# Substitutions in a nanobody against a KMT5A-like methyltransferase

The target is the KMT5A-like N-lysine methyltransferase of Dysidea avara.

Target sequence: MMNTRGAKRSVSASSRSVMNLKREGYKSQSTLPQASRRSGRKCRSMLEKEKLDQWKEKVRLQENLPGLKVVEFEEKGRGVVSSYFIPRGSYVCEYCGKLLTREKALLKEREYESDATVGCYMYYFAFRGEKYCVDATEEDGTLGRLINHSRTFANLKSQGIEVDETPHLIFYATRDIKPEEELLYDYGDRSTASLRVHPWLKS

Starting nanobody (VHH), numbered sequentially rather than by an antibody scheme: QVQLQESGGGLVQAGGSLRLSCVASGRISSSTQMVWFRQAPGKERKFVAAIYQSGTAYAESVKGRFTISRDNAKNTVHLQMNSLKPEDTAVYYCHSLNMLSGNQYWGKGTQVTVSS

Structure prediction before any mutation:
């Protein structure tokens, strides 16, 4: 796709006649042409690319949103909250674990089924027409695997992104979240039945 | 870059009130949330109250007794603490988090002691 170049900026013939007493407004613009972006769709597309690039960097640095912490709930065990407001659309954290192909993940699940003490931490997803799983069964000190389920009260959604030629799963906020409010997503999003290609993951 | 300085701590009898202030050395932008934490001796630092452009939030233990407010013209955040209890005794820290840059700053804290 070709970059827009050239003299899109009109050097208006500067009309001094409007300038009777507006000395500051009569400056002619510089000779460098600059494209003016008036379409809201182009502005949103550029902002979406900048956001995605920032999210990729957070994955590279293993940078969680500040203030995430593990809490213990009496009846359901561990969960995750934040000490801060989280605005809608914010990157939260990665669902970290071992990246497996779908085929290897299904074999690994058979191994796990033989051990009743092993919980389910397999997150299946599709990325650019290929099927993967993040296996977070082993504790690794990261927080993504500790986020609990709710269909009704979910406030996070996952998204696949590519970082350094490898697919990763990240969580982002789908609404404003208050301090001490529990982070929740719909576990149905991680089952083999949810292996759908998401449009934002295609180039 | 941004320095935060708390004031207003002290000794007060149970049932009394104190007003904490936190003055920032630079502009507090609309993308910045301001948070009060407190730390009792031998305990972890705990959330007390926060103010952001979208509103305020409080820890359950202080809701209805404490009020956070912000004076943007003076780059100052206040914590009005009413109906104080001995369990409110702690060092209170002012904290800022800019949601766009991720920059964080902490004050040095101010002691609040509530006698029974």
């Amino acid at each position: 796709m070709m970059n827009t170049r050239g003299a899109k900026r009109s050097v208006s013939a500067s009309s001094r006649s409007v300038m009777n007493l507006k000395r500051e407004g009569y400056k002619s613009q510089s000779t460098l042409p600059q494209a003016s972006r008036r379409s809201g769709r182009k502005c949103r597309s550029m902002l979406e690319k900048e956001k995605l690039d920032q999210w990729k960097e957070k994955v590279r640095l293993q940078e969680n949103l500040p203030g995430l912490k593990v809490v213990e709930f009496e009846e359901k065990g561990r969960g995750v909250v934040s000490s801060y407001f989280i605005p809608r659309g914010s990157y939260v954290c990665e669902y970290c674990g071992k990246l497996l192909t779908r085929e290897k993940a299904l074999l690994k699940e058979r191994e796990y089924e033989s051990d009743a003490t092993v919980g389910c931490y397999m997150y299946y997803f599709a990325f650019r027409g290929e099927k993967y799983c993040v296996d977070a069964t082993e504790e690794d000190g990261t927080l993504g695997r500790l986020i609990n389920h709710s269909r009704t009260f979910a406030n996070l959604k996952s998204q696949g992104i590519e970082v350094d030629e490898t697919p990763h799963l990240i969580f982002y906020a789908t609404r404003d979240i208050k301090p001490e409010e529990e982070l929740l997503y719909d576990y149905g999003d991680r089952s083999t039945a949810s292996l759908r290609v998401h449009p934002w993951l295609k180039s | 870059q941004v320095q935060l300085q708390e004031s207003g701590g002290g000794l007060v009898q149970a049932g009394g009130s104190l007003r904490l202030s936190c003055v920032a050395s630079g502009r507090i932008s609309s993308s910045t949330q301001m948070v009060w934490f407190r730390q009792a001796p031998g305990k972890e630092r705990k959330f007390v109250a926060a103010i952001y452009q979208s509103g305020t939030a409080y820890a359950e233990s202080v809701k209805g007794r404490f009020t956070i407010s912000r004076d943007n013209a003076k780059n100052t955040v206040h914590l009005q603490m009413n109906s104080l209890k001995p369990e409110d005794t702690a060092v209170y820290y002012c904290h800022s988090l800019n949601m766009l840059s991720g920059n964080q700053y902490w004050g040095k804290g101010t002691q609040v002691t509530v006698s029974s």

All structures here, and all judgments that a change strengthens or weakens binding, are computed rather than measured.

(1) Q33W/Y52L leaves the binder's predicted hold on the target much looser than that of the starting design, the first parent. In the parent, Gln33 of CDR1 lies against target Tyr84 and Phe85 and hydrogen-bonds to the Phe85 backbone, while Tyr52 of CDR2 rests on target Phe85 and Pro87. The variant cannot be placed reliably on the target. A bulky indole may be unable to reproduce the glutamine's hydrogen bond, but the effects of the two substitutions cannot be separated.

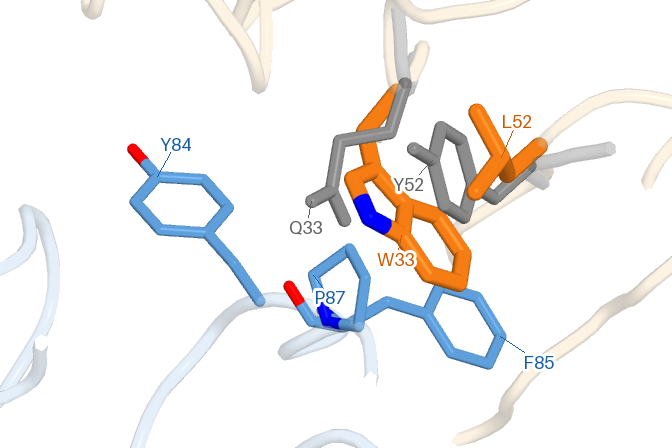
Q33W/Y52L laid onto the parent's pose, with old side chains in gray, new ones in orange, and target Tyr84, Phe85 and Pro87 in blue. Throughout, dashed lines are the polar contacts of just the one model drawn; the description keeps to bonds found in a majority of the models.

(2) Introducing Q33P/L97R into the starting design sharply decreases its predicted affinity. Leu97 of CDR3 makes nonpolar contact with target Pro66 and Tyr84 in the parent, and no dependable pose emerges for the variant. Arginine would bring a charge to that patch, while proline removes the side-chain amide of binder Gln33 and constrains CDR1. Either could be responsible.

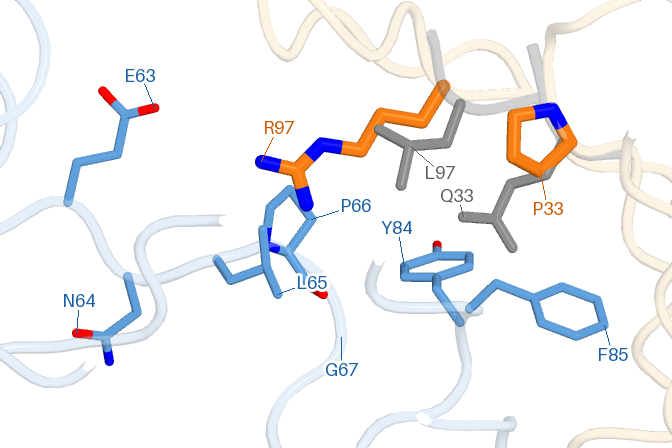
Q33P/L97R laid onto the parent's pose, near target Glu63 to Gly67, Tyr84 and Phe85.

(3) The affinity prediction for S54E/S101T is an improvement over the parent. Ser54 of CDR2 only grazes target Phe85 and Asp176, and Glu54 makes no lasting contact. At position 101 in CDR3, neither serine nor threonine engages the target consistently. The contacts do not explain the gain. Both substitutions are carried forward in the new parent.

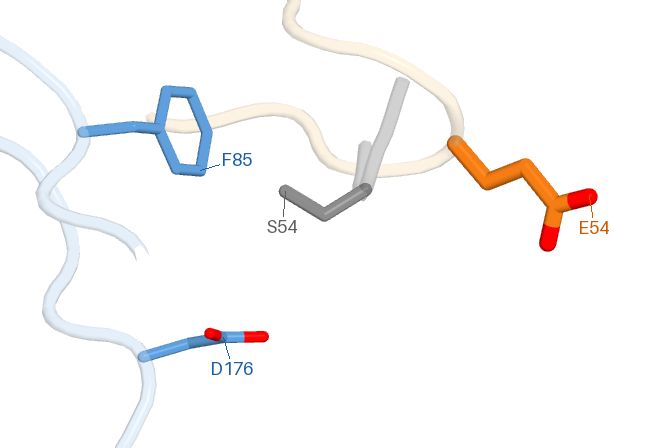
S54E, with target Phe85 and Asp176.

(4) Q33L makes the modelled hold on the target much looser than the parent's. Leucine is close to glutamine in size, but its side chain cannot hydrogen-bond to the backbone of target Phe85, and the variant has no reliable pose. Because this substitution stands alone, it suggests that the polar amide of binder Gln33 matters, a reading that also fits variants 1 and 2. Gln33 stays.

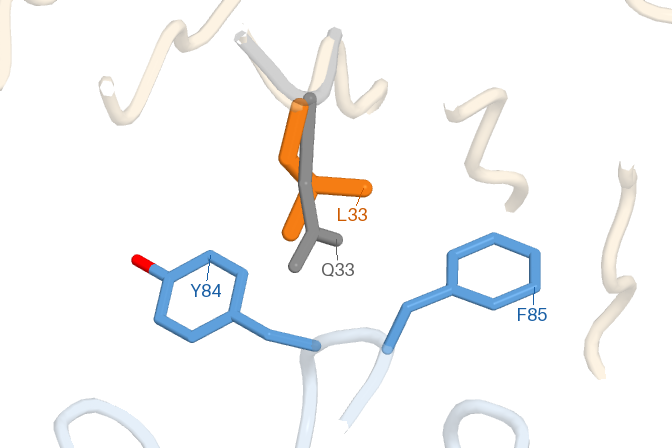
Q33L laid onto the parent's pose, beside target Tyr84 and Phe85.

(5) Introducing Y52E/A57P/L97W greatly decreases the computed affinity. In the parent, binder Tyr52 touches target Phe85 and Pro87, Ala57 of CDR2 touches target Phe85 and Pro179, and binder Leu97 touches target Pro66 and Tyr84. The variant's placement is too uncertain to assign new contacts. A charge against nonpolar rings, a proline-constrained backbone and an oversized side chain at 97 are all plausible causes, and none is isolated.

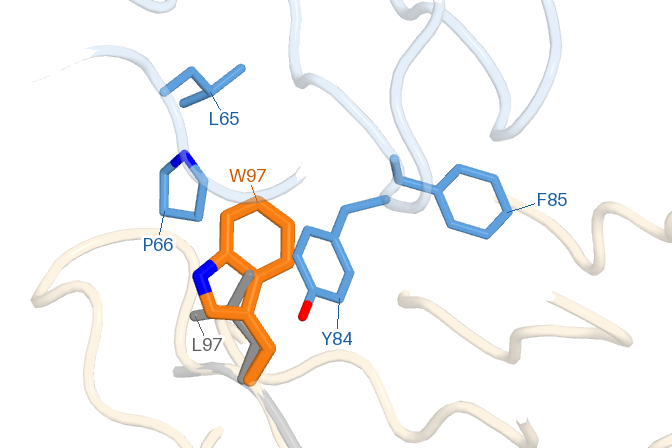
L97W laid onto the parent's pose, with target Leu65, Pro66, Tyr84 and Phe85.

(6) For G102F, the prediction is a gain in affinity over the parent. Gly102 of CDR3 has no persistent contact, whereas Phe102 settles against target Lys58, Glu63, Asn64, Leu65, Pro66 and Tyr91. The pose shifts: the backbones of binder Leu100 and Thr101 now hydrogen-bond to target Lys58, and framework Phe47 reaches target Phe85. In exchange, binder Gln33 and Val35 leave target Tyr84, and binder Phe37 leaves target Ser83. The ring appears to fill an unused pocket and anchor CDR3, outweighing those losses. This variant becomes the parent.

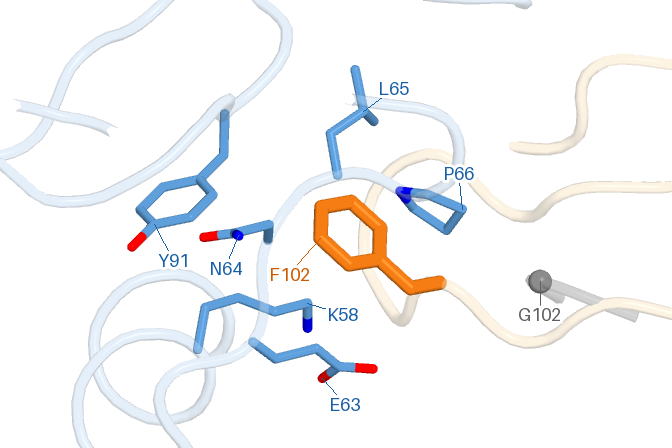
G102F, with target Lys58, Glu63 to Pro66, and Tyr91.

(7) L100F leaves the predicted grip far looser than in the new parent. Leu100 of CDR3 lies against target Lys51. Phenylalanine keeps the backbone hydrogen bond to target Lys58 but loses that packing. As the binder moves, its Thr101 loses the bond to Lys58 and its Phe47 leaves target Phe85, although its Val35 regains target Tyr84. Hydrophobicity alone seems insufficient here, and a flat ring may fit less well than a branched chain.

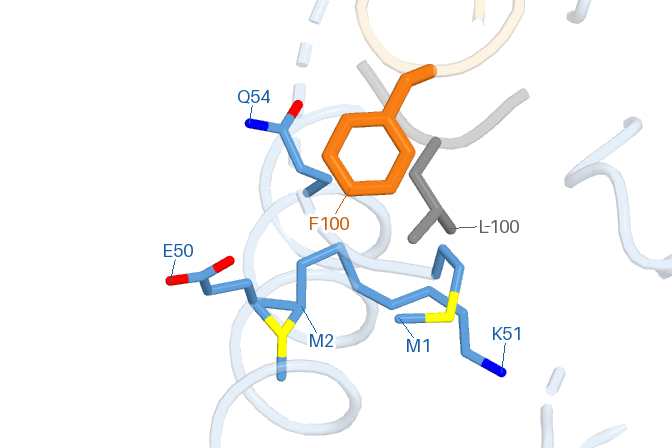
L100F, with target Met1, Met2, Glu50, Lys51 and Gln54.

(8) Putting L97T/F102N into the binder lowers its expected affinity steeply. Both substitutions exchange a hydrophobic CDR3 side chain for a smaller, polar one, and no trustworthy pose results. Binder Leu97 and Phe102 both touch target Pro66 in the parent, so the pair probably strips away much of the nonpolar packing around that residue. The share due to each is unknown.

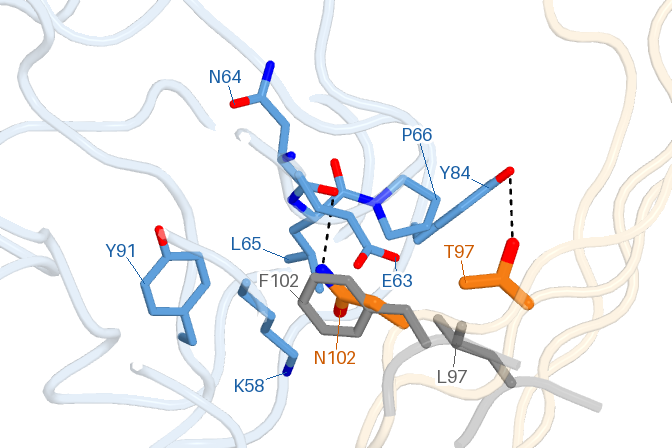
L97T/F102N, with target Lys58, Glu63 to Pro66, Tyr84 and Tyr91.

(9) The computed affinity for F102A shows a decline from the parent. Alanine keeps none of the ring's contacts, and the changes of variant 6 reverse. The CDR3 backbone bonds to target Lys58 disappear, binder Phe47 leaves target Phe85, and the earlier contacts with target Ser83 and Tyr84 return. This supports the inference that the Phe102 ring holds the binder in its newer pose.

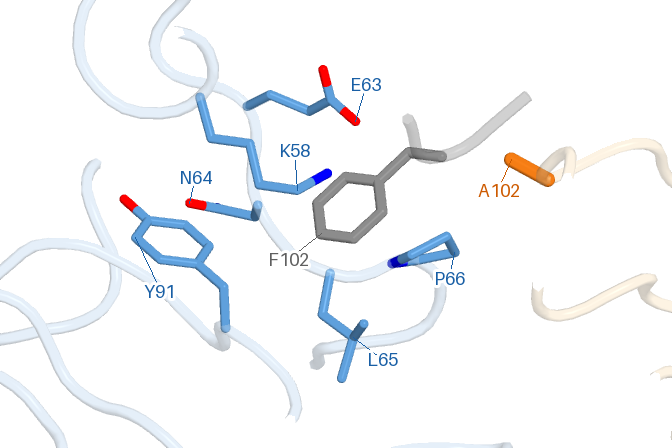
F102A, with target Lys58, Glu63 to Pro66, and Tyr91.

(10) L100M loosens the modelled hold relative to the parent. Methionine rests on target Gln54 instead of Lys51. Its backbone still hydrogen-bonds to target Lys58, but that of binder Thr101 no longer does. A flexible, unbranched side chain seems to seat the loop less well than leucine, which is retained.

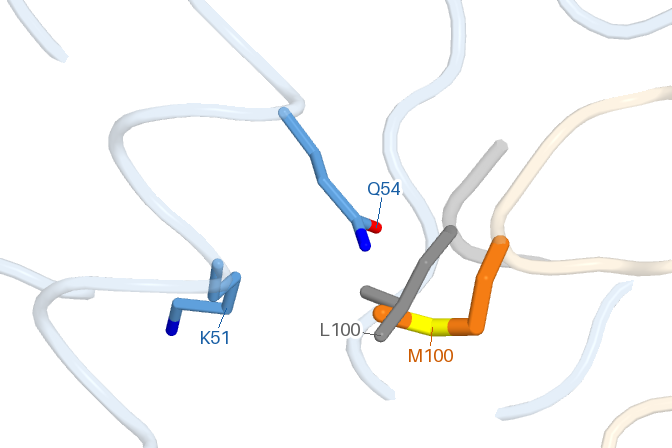
L100M, with target Lys51 and Gln54.

(11) Introducing L100H decreases the predicted affinity. Histidine loses both the packing against target Lys51 and the backbone bond to target Lys58. In the shifted pose, binder Thr101 also releases Lys58 and binder Phe47 leaves target Phe85. Binder Gln33 and Val35 return to target Tyr84, and binder Tyr52 to Phe85, apparently without making up the difference. A polar ring looks poorly suited to replacing leucine's aliphatic contact.

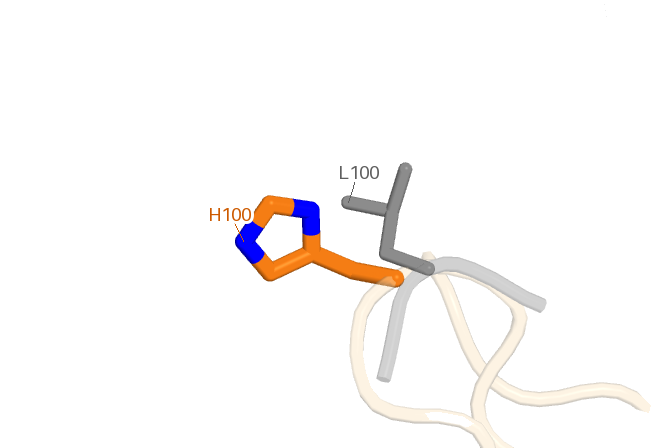
L100H with the parent laid onto the variant's pose, and no target residue near enough to be drawn.

(12) The prediction for A50M/Y52N/L100R is a decline in affinity from the parent. In CDR2, Met50 touches target Phe85 as alanine does, while Asn52 only brushes target Pro87, on which tyrosine rests. Binder Arg100 trades target Lys51 for Gln54 and keeps its backbone bond to target Lys58. The pose shifts, and CDR3 loses the hydrogen bond from His95 to target Tyr84 and the contact of Gln104 with target Pro66. Removing the tyrosine ring or placing a positive charge near target lysines could each contribute.

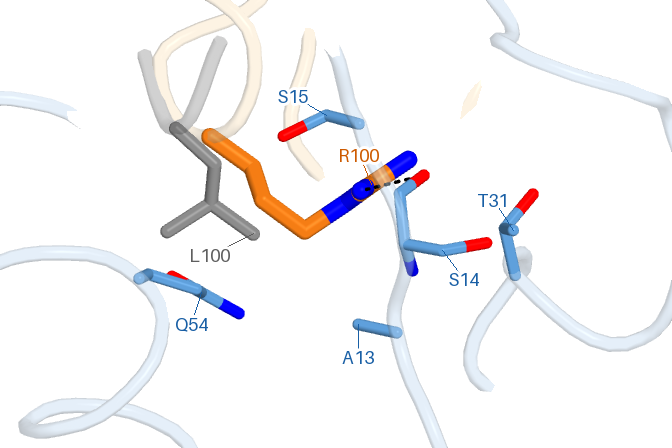
L100R with the parent laid onto the variant's pose, showing target Ala13, Ser14, Ser15, Thr31 and Gln54.

(13) Y52K/L97A/L100G leaves the computed hold much looser than the parent's. Binder Lys52 meets target Phe85 instead of Pro87, and binder Ala97 keeps target Tyr84 but no longer reaches Pro66. Binder Gly100 retains only its backbone bond to target Lys58. The binder shifts back onto target Ser83 and Tyr84, giving up the bond from its Thr101 to Lys58 and the contact of its Phe47 with Phe85. Trimming both leucines probably leaves CDR3 underpacked, though the lysine may add to the loss.

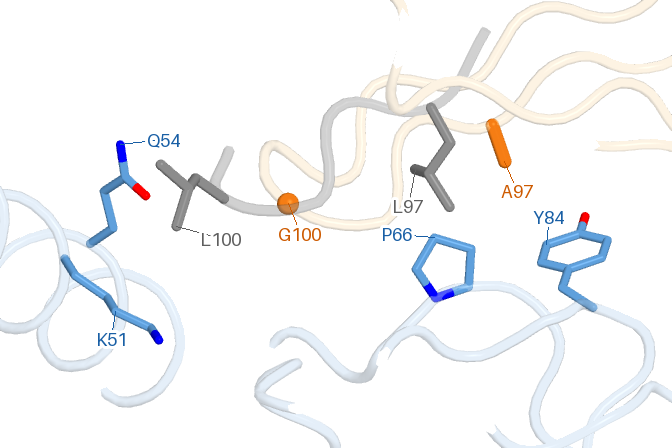
L97A/L100G, with target Lys51, Gln54, Pro66 and Tyr84.

(14) Introducing F102N/Q104V causes a large drop in predicted affinity. Binder Asn102 hydrogen-bonds to target Glu63 and touches Pro66, but loses the rest of the ring's packing. Binder Gln104 contacts target Pro66 and hydrogen-bonds to Tyr84, whereas Val104 merely grazes Tyr84. The pose moves, gaining packing on target Tyr84 and Glu180 but losing the CDR3 backbone bonds to target Lys58. In light of variant 9, the missing ring is a likely contributor.

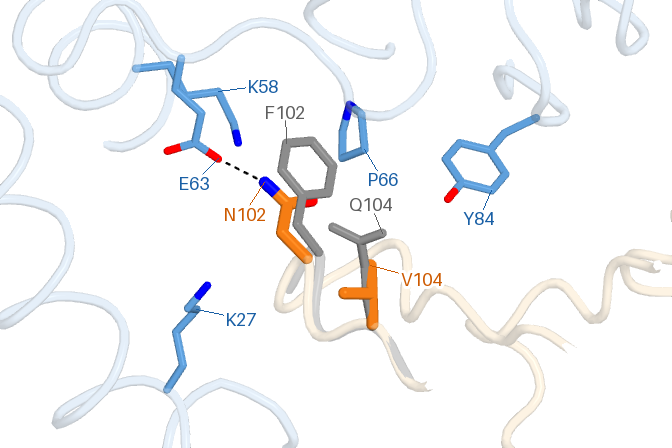
F102N/Q104V with the parent laid onto the variant's pose, showing target Lys27, Lys58, Glu63, Pro66 and Tyr84.

(15) For L100P/F102V, expected affinity falls far below the parent's. No credible pose is found, so only the old contacts can guide interpretation. Proline could distort the stretch of CDR3 backbone that bonds to target Lys58, and valine is probably too short to span the pocket between target Pro66 and Tyr91. The parent remains variant 6.

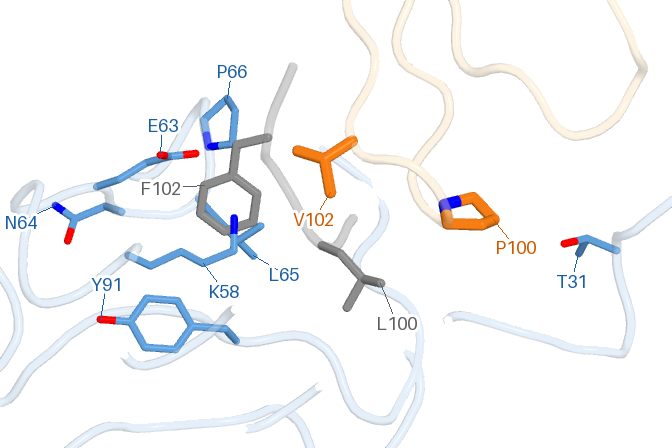
L100P/F102V, with target Thr31, Lys58, Glu63 to Pro66, and Tyr91.

(16) A57V/N103E/Q104V leaves the predicted hold tighter than the parent's. Val57 of CDR2 lies on target Phe85 as alanine does, perhaps covering more of the ring. CDR3 position 103 has no stable contact before or after. Binder Val104 keeps the contact with target Pro66 but gives up the hydrogen bond to Tyr84, so that bond seems dispensable in this setting. No new partner appears to explain the gain, and no single substitution can be credited. All three pass into the new parent.

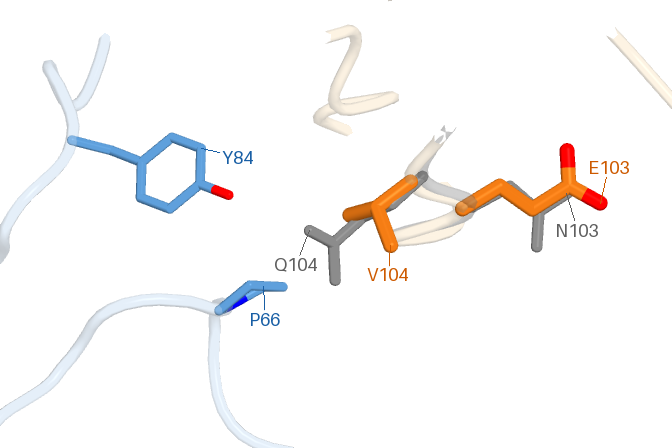
N103E/Q104V, with target Pro66 and Tyr84.

(17) Introducing F102Y into this parent decreases its modelled affinity. Tyrosine still touches target Lys58 and Glu63 to Pro66, but no longer Tyr91. The pose shifts and binder Leu100 loses target Lys51, while framework Glu60 gains a salt bridge to target Lys178. The added hydroxyl may be hard to accommodate, through either its size or its need for a hydrogen-bond partner. Phe102 is kept.

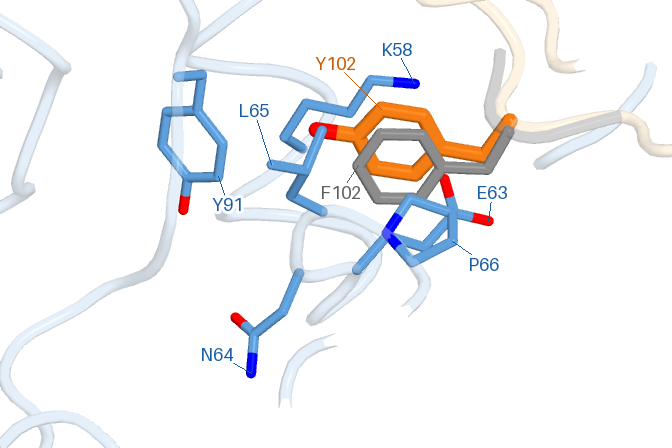
F102Y with the parent laid onto the variant's pose, showing target Lys58, Glu63 to Pro66, and Tyr91.

The best design overall is variant 16, which carries S54E/A57V/S101T/G102F/N103E/Q104V. It is predicted to bind far better than the starting design, and its interface is modelled with confidence.

Final sequence: QVQLQESGGGLVQAGGSLRLSCVASGRISSSTQMVWFRQAPGKERKFVAAIYQEGTVYAESVKGRFTISRDNAKNTVHLQMNSLKPEDTAVYYCHSLNMLTFEVYWGKGTQVTVSS

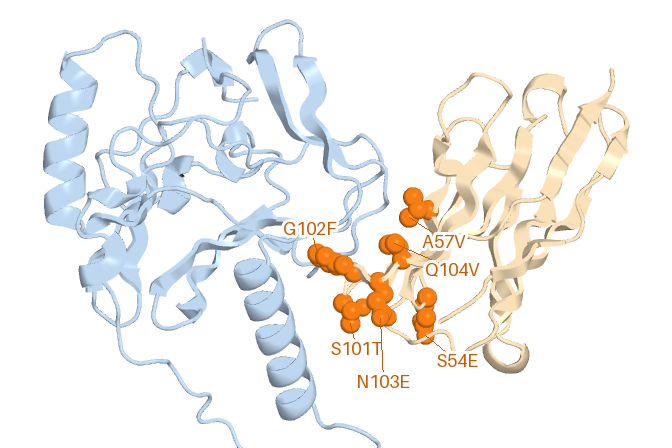
The whole final complex, with the target in pale blue, the binder in pale orange, and side chains that differ from the start as orange spheres.

The predictions favor a binder that covers target Tyr84, Phe85 and Pro87 with mostly nonpolar side chains and well-placed hydrogen bonds. Binder Phe37, His95 and Leu97 meet Tyr84, binder Phe47 and Val57 meet Phe85, and binder Tyr52 and Met99 meet Pro87. The hydrogen bonds come from His95 to Tyr84 and from binder Gln33 to the Phe85 backbone. Of these binder residues, only Gln33 is tested alone, so the case for the others is less direct.

The predictions also favor anchoring CDR3 between the target's helical Lys51, Gln54 and Lys58 and its Glu63 to Pro66 loop. This calls for phenylalanine at binder position 102, leucine at 100, and a backbone positioned to hydrogen-bond to Lys58. Valine is acceptable at 104, against target Pro66. Binder Glu54, Thr101 and Glu103 arrive in favorable combinations, but their individual roles are unresolved.

The changes to avoid, by these predictions, are removing the amide at binder position 33, shrinking or hydroxylating the ring at 102, and replacing Leu100, even with another hydrophobic residue. Every combination that alters Tyr52 or Leu97, or puts proline at a contact position, is also predicted to weaken binding.